# Fitting a helical minibinder to a loop of a bacterial HIT family hydrolase

A proline marked the heart of this site, offering a binder both a nonpolar ring to lean against and a backbone carbonyl to accept a hydrogen bond. It sat in a loop of the target, a bacterial HIT family hydrolase, among isoleucines fringed by charged side chains.

Target sequence: MQGCIFCKIVNKEIPAEIVYENDNVLVFKDIKPSAPVHLLLIPKKHIPTLFDLEEADSGPLGDLHLAAAHVAREMGLEKGFRLVSNCNQDAGQLVFHIHYHLMAGRTLHWPPG

Starting minibinder, 80 residues: QAEFTYAELDAMSIDELSREFERVLREKKRVERLPRSRATERELRRARDTLGNIQEAILNKIMAEEGLPPYYPSYLRRNQ

The two are predicted to dock like this:
Amino acid sequence: MQGCIFCKIVNKEIPAEIVYENDNVLVFKDIKPSAPVHLLLIPKKHIPTLFDLEEADSGPLGDLHLAAAHVAREMGLEKGFRLVSNCNQDAGQLVFHIHYHLMAGRTLHWPPG
Amino acid sequence: QAEFTYAELDAMSIDELSREFERVLREKKRVERLPRSRATERELRRARDTLGNIQEAILNKIMAEEGLPPYYPSYLRRNQ
């Protein structure tokens, strides 16, 4: 929590444009979107990286994917969206609280990086 | 296009920035319910950019208070 900006957003210490929220998950808009739709989906629990997941986290992780599908349907993203999870430095993770980027609203290219 | 300059944002406290964030978000939600037009689309873009700039200013103040490098919204585009 200390120094984690996503924990501060979960705790409402930093305001964000929240799109969806349940007991385990927060979905909010990225402040510098890279696509017409660019959301961040985070567990409310502070888990720094994918390597730090434990078996007990499978429910909250499932909730992240369910939230992604729910929000995508609500926003009419049937033509497609991409979920991106970055783990550690080479993947470009700079906030060490697990987050998925949901990106949509344009053609998303391959390769991703 | 955003409502505030960076100098104006820097001059505000976190509490003031949070109040402005909530004000702009309420206005954005109001405009979202209006009929679509070029004017409402422009207002929505301005509000979006304003909200991003306010949140960035809050993050930068928090990072500075903790002695950490500033949060960069372009994140990783400092690499040259």

The structures and binding effects described here were computed rather than measured, and they may be mistaken.

The starting binder presented two helices to the target. From helix 2, Ser18 and Phe21 met the target's Pro15, while Leu25 and Lys28 met its Glu17, the lysine through a salt bridge. From helix 3, Gln55 hydrogen-bonded to the backbone of target Pro15, and Glu56 paired with target Lys32. The binder's Ile58, Leu59 and Ile62 together covered the target's Ile5, Lys8, Ile14 and Pro15.

Each mutant was built on the best design so far, called the template, and replaced it only by ranking better. All changes were made in the binder.

## G52M and L59M

Both changes lay in helix 3, where Gly52 grazed the target's Ile31 and Leu59 rested on its Ile5. The mutant ranked level with the template. In a shifted pose, Met52 reached target Ile31 and Lys32, Met59 stayed on Ile5, and binder Arg48 found target Pro33. The wider contact brought no evident net gain.

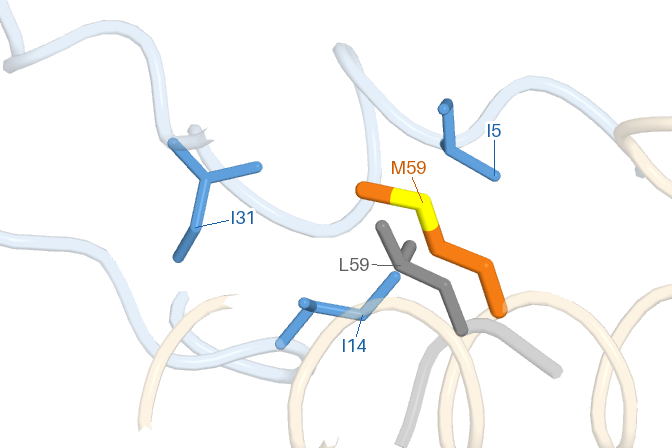
L59M beside target Ile5, Ile14 and Ile31, with the old side chain gray, the new one orange and the target's residues blue. Only one of the repeated predictions is pictured each time, with dashes for its possible hydrogen bonds; the text follows the consensus of the predictions, so the two can differ.

## M63R

Met63, farther along helix 3, had no consistent partner on the target. Arginine there was expected to leave affinity unchanged. It too failed to engage the target, which probably explains why the added charge mattered so little.

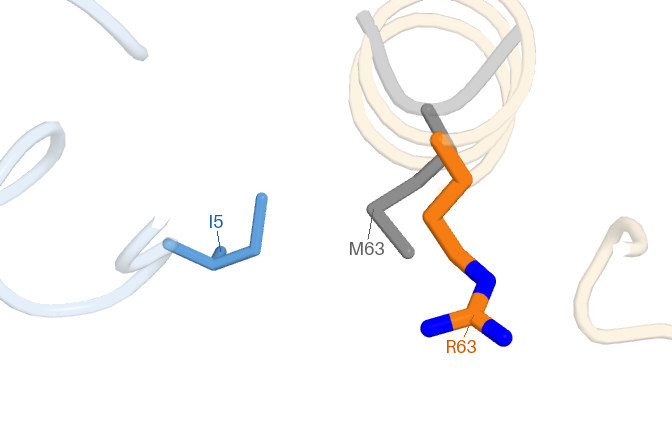
M63R, shown with target Ile5.

## Y6W and E66Q

Tyr6 in helix 1 lay outside the interface, and Glu66 in helix 3 only brushed the target's Gly3 and Lys8. The pair scored about the same as the template. Trp6 found no partner and Gln66 kept the same glancing contacts, suggesting that the glutamate's charge had gained little from the nearby lysine.

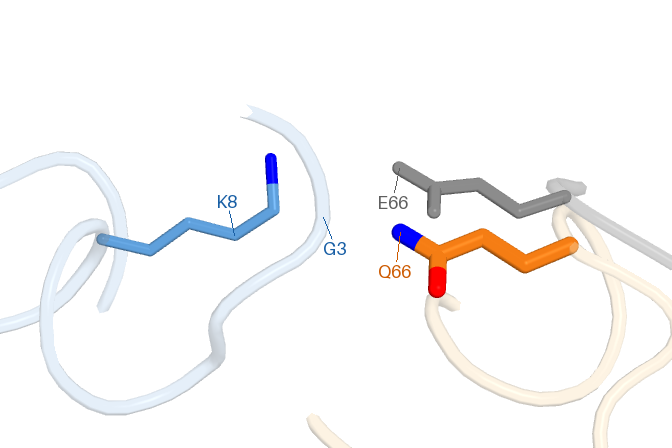
E66Q near target Gly3 and Lys8.

## Y6F

This change removed the hydroxyl from binder Tyr6, which had no lasting contact with the target. Predicted affinity stayed where it was. Phe6 was equally uninvolved, so the choice of aromatic ring here seemed to matter little.

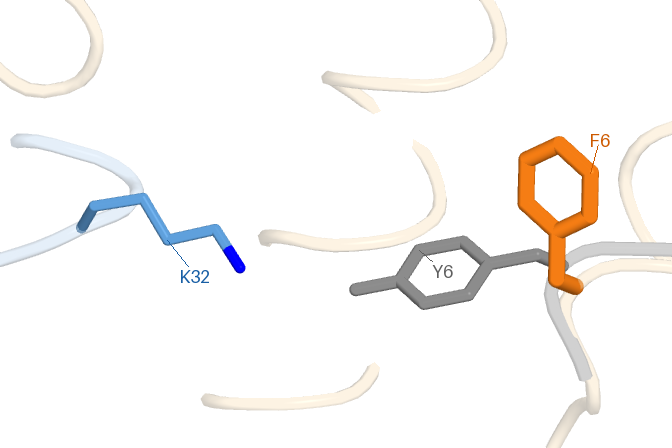
Y6F, with target Lys32 in view.

## E66H

Binder Glu66, at the fringe of the target's Gly3 and Lys8, became histidine. The mutant underperformed in silico. His66 still skimmed Gly3 but no longer reached Lys8. Loss of charge was an unlikely cause, since glutamine had been tolerated, and such faint contacts did not really explain the result.

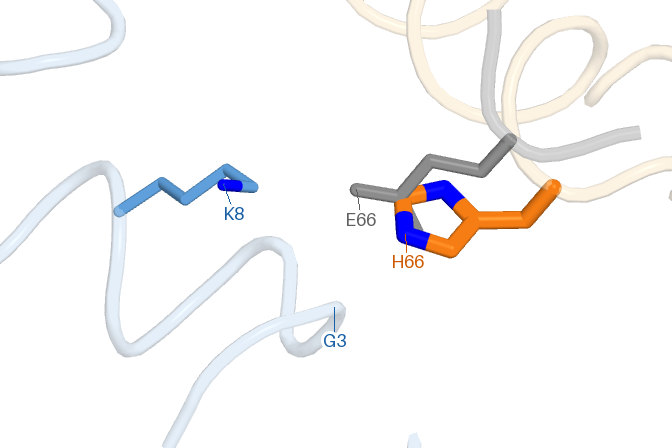
E66H alongside target Gly3 and Lys8.

## L25Y

Leu25 in helix 2 lay against the target's Glu17. With tyrosine in its place, the design was expected to be a weaker binder. Tyr25 kept that contact, and binder Glu32 was no longer close to the like charge of target Glu17. That should, if anything, have helped, so the contacts left the loss unexplained.

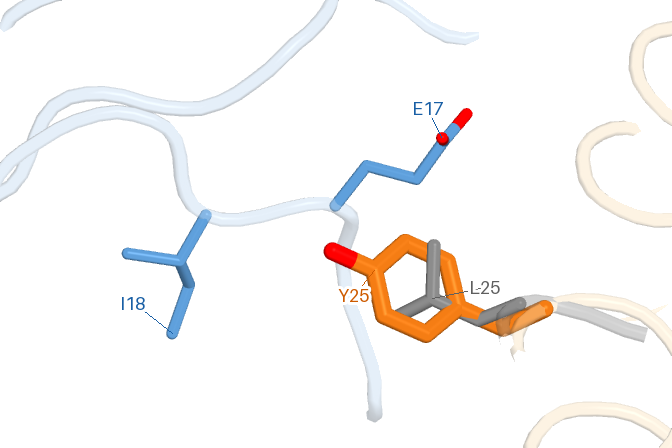
L25Y next to target Glu17 and Ile18.

## Y71L

Tyr71, in the loop after helix 3, made marginal contact with the target's Ile5 and Val95. The leucine mutant ranked better and became the template. Leu71 had no persistent target contact in this model, so the gain had no direct explanation at the interface. A smaller side chain may have let the loop settle more easily.

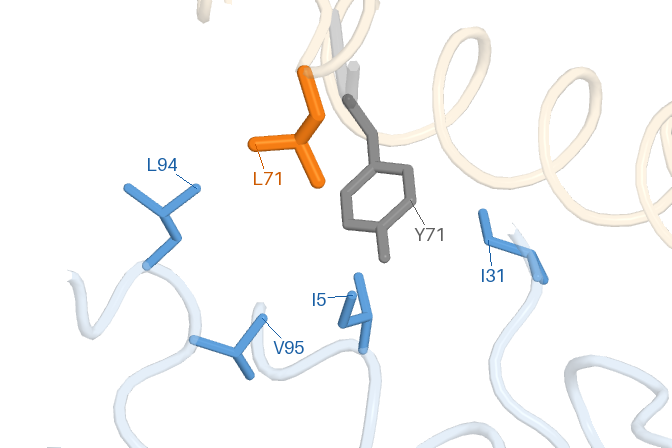
Y71L with target Ile5, Ile31, Leu94 and Val95.

## F21H

Phe21 in helix 2 covered the target's Pro15 and Ala16. Exchanging it for histidine was expected to reduce affinity. His21 touched the same residues, but the pose moved and binder Glu56 came against target Ile31. A smaller, more polar ring was probably a poorer cover for this nonpolar stretch of loop.

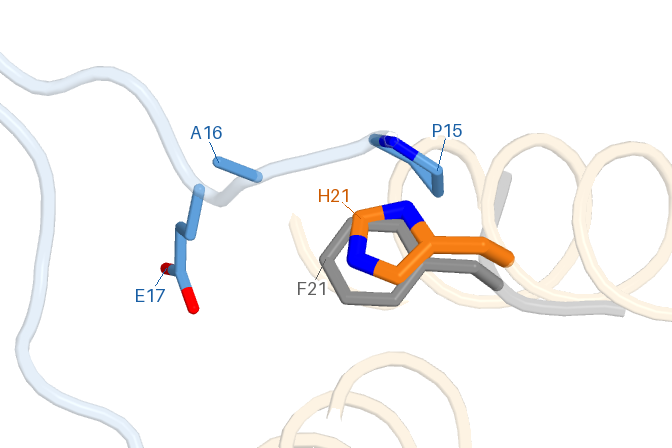
F21H at target Pro15, Ala16 and Glu17.

## Y72I

Tyr72, in the binder's loop, leaned on the target's Ile31 and Lys32. The isoleucine mutant scored far below the template. Ile72 hardly reached either residue, and the binder changed position. A short, branched side chain apparently could not replace a flat ring lying along the target's isoleucine and the aliphatic stem of its lysine.

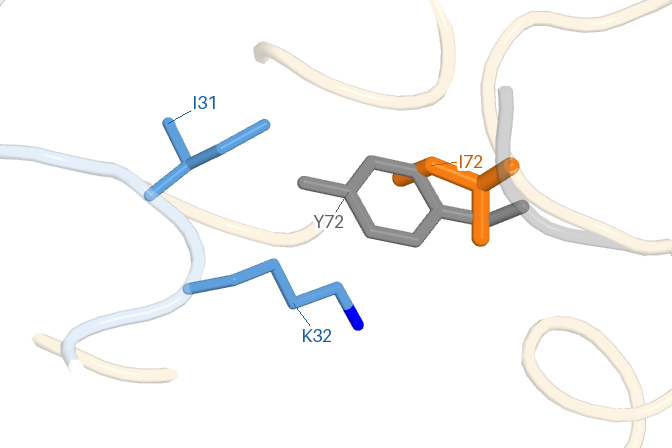
Y72I beside target Ile31 and Lys32.

## Q55R

Gln55 in helix 3 donated a hydrogen bond to the backbone of target Pro15 and touched target Ile31. With arginine, the design ranked worse. Arg55 preserved both interactions and added target Ile14, but in an altered pose. Fitting a longer donor to the same carbonyl may have displaced the rest of the interface.

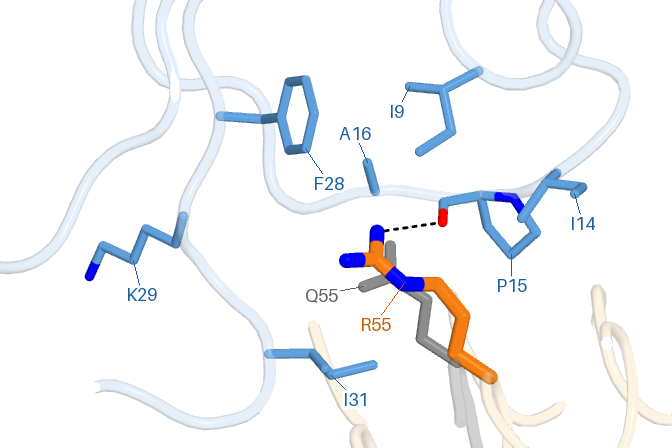
Q55R among target residues including Ile14, Pro15 and Ile31.

## F21W and L59Y

These changes enlarged Phe21 of helix 2, over the target's Pro15 and Ala16, and Leu59 of helix 3, on its Ile5. Together they were expected to enhance affinity, and both joined Y71L in the template.

Trp21 extended its reach to target Glu17, while Tyr59 spread across target Ile5, Ile9, Ile14 and Ile31. The pose adjusted, bringing binder Ile62 and Met63 onto target Ile5 and binder Glu66 onto target Gly3. The larger rings probably buried more nonpolar surface, although neither change was tested alone and the credit could not be divided.

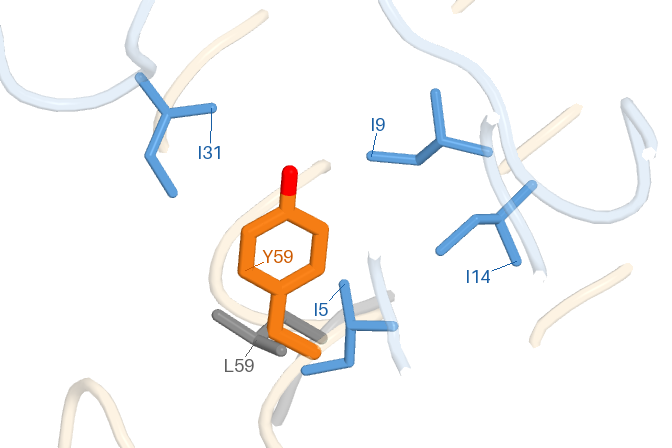
L59Y with target Ile5, Ile9, Ile14 and Ile31.

## L25Y and Y72H

Binder Leu25 adjoined the target's Glu17, and binder Tyr72 lay along its Ile31 and Lys32. Changing both made no appreciable difference to the ranking. Tyr25 stayed on Glu17, whereas His72 lost regular contact with the target. This was surprising, because L25Y alone and isoleucine at position 72 had each scored below earlier templates. The enlarged interface may have been more forgiving, or histidine may have preserved something of the loop's shape.

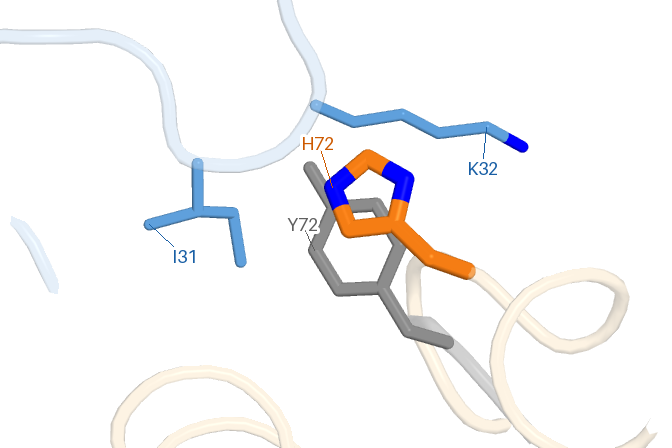
Y72H near target Ile31 and Lys32.

## E22A

Glu22 in helix 2 had no stable interaction with the target. Trimmed to alanine, it gave a mutant that scored on a par with the template. Ala22 was also out of contact. Elsewhere, binder Asn53 gained a hydrogen bond to target Lys32 and binder Ser18 left target Pro15, with no apparent net effect.

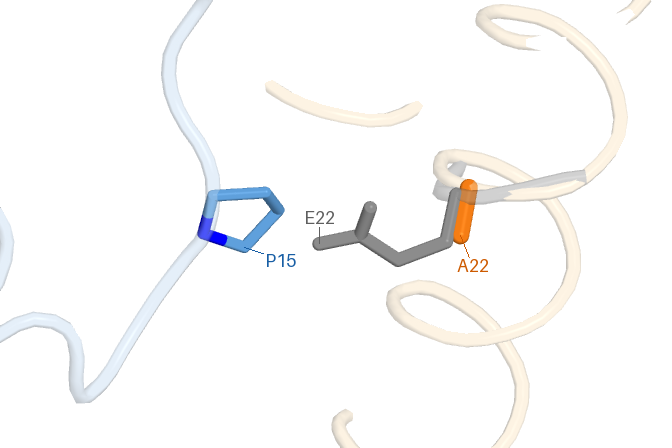
E22A, shown with target Pro15.

## Y59L and E66F

In helix 3, Tyr59 spanned the target's isoleucine cluster and reverted to leucine, while Glu66, against target Gly3, became phenylalanine. This mutant was expected to be a much weaker binder. Leu59 retained only target Ile5, and Phe66 remained on Gly3. Binder Ile62 also lost target Ile5, and binder Ser18 lost target Pro15. Uncovering the isoleucines was the likelier cause, but Phe66 could have contributed, as histidine at that position had also been unfavorable.

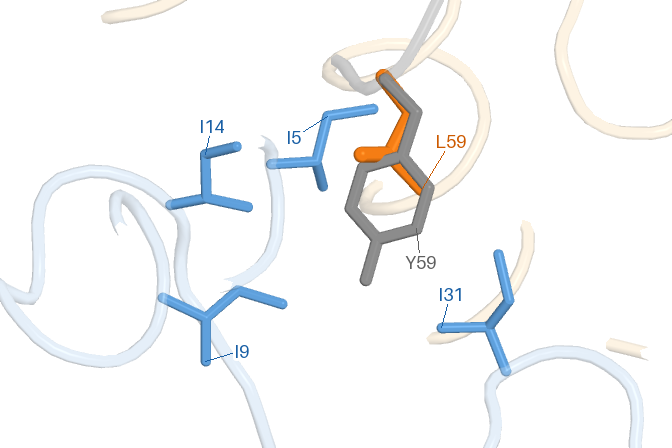
Y59L beside target Ile5, Ile9, Ile14 and Ile31.

## Y72V

Binder Tyr72, still against the target's Ile31 and Lys32, was shortened to valine. The design underperformed the template in silico. Val72 held no contact and the pose moved, separating binder Ile62 from target Ile5 and binder Leu71 from target Leu94, which it had come to touch. Histidine had also given up the contacts of position 72, without a net penalty, so the trouble may have been how β-branched residues shaped the loop.

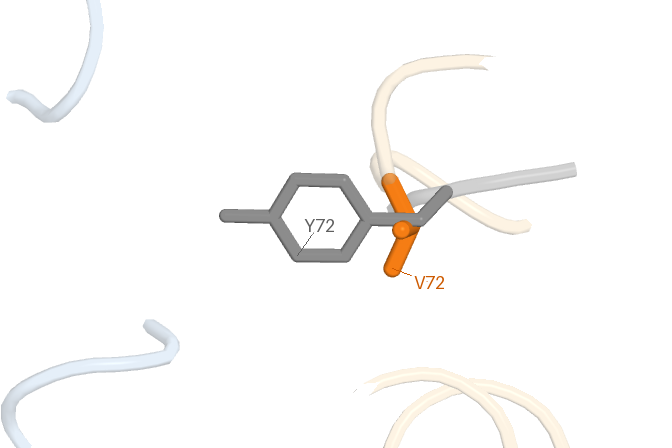
Y72V, with the old binder laid onto the new pose and no target residue close enough to be drawn.

## E66R

This change reversed the charge of binder Glu66, which sat against the target's Gly3. Expected affinity was essentially unaltered. Arg66 kept the contact and added a hydrogen bond to the Gly3 backbone, while binder Lys29 formed a salt bridge with target Glu17. Polar interactions at the rim compete with water, which may be why these earned so little.

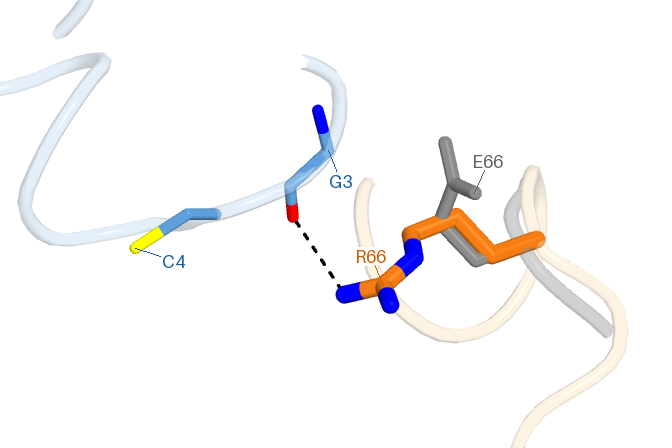
E66R at target Gly3 and Cys4.

## I14W and W21I

In helix 2, the binder's Ile14 just grazed the target's own Ile14, and Trp21 lay over target Pro15, Ala16 and Glu17. Swapping the two binder residues gave a mutant that ranked far worse. The complex could not be modelled reliably, so no new contacts could be read. Losing the ring over the proline, adding bulk at binder position 14, or both could have been responsible.

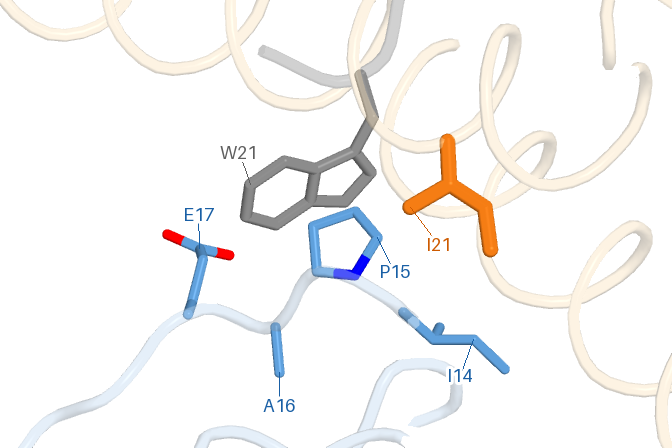
W21I with target Ile14, Pro15, Ala16 and Glu17.

## M63R alongside Trp21, Tyr59 and Leu71

Met63 in helix 3 had rested on the target's Ile5 since the arrival of F21W and L59Y. The arginine mutant outperformed the template in silico and took its place. Arg63 traded Ile5 for a hydrogen bond to the backbone of target Leu94, and binder Ser18 slipped off target Pro15. The same change had been neutral in the starting design, so the intervening changes had probably brought the guanidinium within reach of that carbonyl.

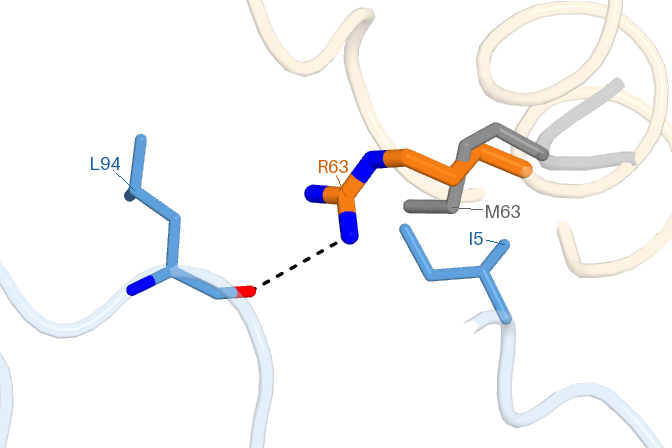
M63R with target Ile5 and Leu94.

## I62E

Ile62 in helix 3 nestled among the target's Gly3, Ile5, Lys8 and Ile14. Glutamate there was expected to reduce affinity sharply. Glu62 formed a salt bridge with Lys8 and still touched Ile14, but lost Gly3 and Ile5. The ion pair presumably could not repay the lost nonpolar contact and the cost of partly burying a carboxylate.

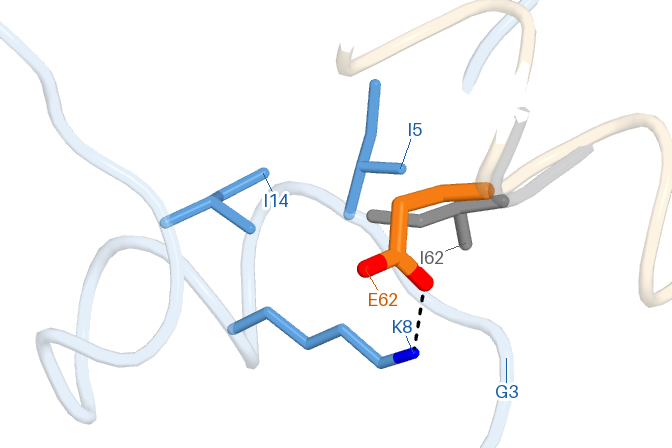
I62E among target Gly3, Ile5, Lys8 and Ile14.

## The design carrying F21W, L59Y, M63R and Y71L

The best design of the run carried these four changes. It ranked far better than the starting binder, and its interface was predicted with confidence.

Final sequence: QAEFTYAELDAMSIDELSREWERVLREKKRVERLPRSRATERELRRARDTLGNIQEAIYNKIRAEEGLPPLYPSYLRRNQ

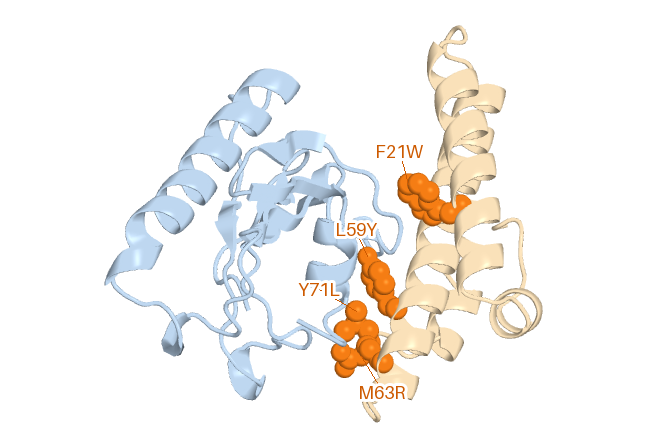
The whole final complex, with the target pale blue, the binder pale orange and the side chains that differ from the start as orange spheres.

## What the predictions favored for this target

The predictions favored a nonpolar core built around large aromatic side chains. Tryptophan at binder position 21 covered the target's Pro15 to Glu17, and tyrosine at 59 spanned its Ile5, Ile9, Ile14 and Ile31, a gain shown only for the pair. Binder Ile58, never varied, and Ile62 completed this core. In the binder's loop, the preferred residues were Leu71, which finally lay against target Leu94 and Val95, and Tyr72, along target Ile31 and Lys32.

The favored hydrogen-bond donors suited their distance from the target's backbone: glutamine at binder position 55 for Pro15 and, with the other changes in place, arginine at 63 for Leu94. Binder Leu25 remained against target Glu17. The salt bridges from binder Lys28 to target Glu17 and from binder Glu56 to target Lys32 persisted, though their worth was never tested.

The predictions argued against histidine at binder positions 21 and 66, arginine at 55, a carboxylate at 62, β-branched residues at 72 and, as a lone change, tyrosine at 25. Double mutants that removed the ring at 21 or 59 fared especially badly. Extra contacts at the rim often brought nothing, and a new salt bridge was no substitute for keeping the target's nonpolar surface covered.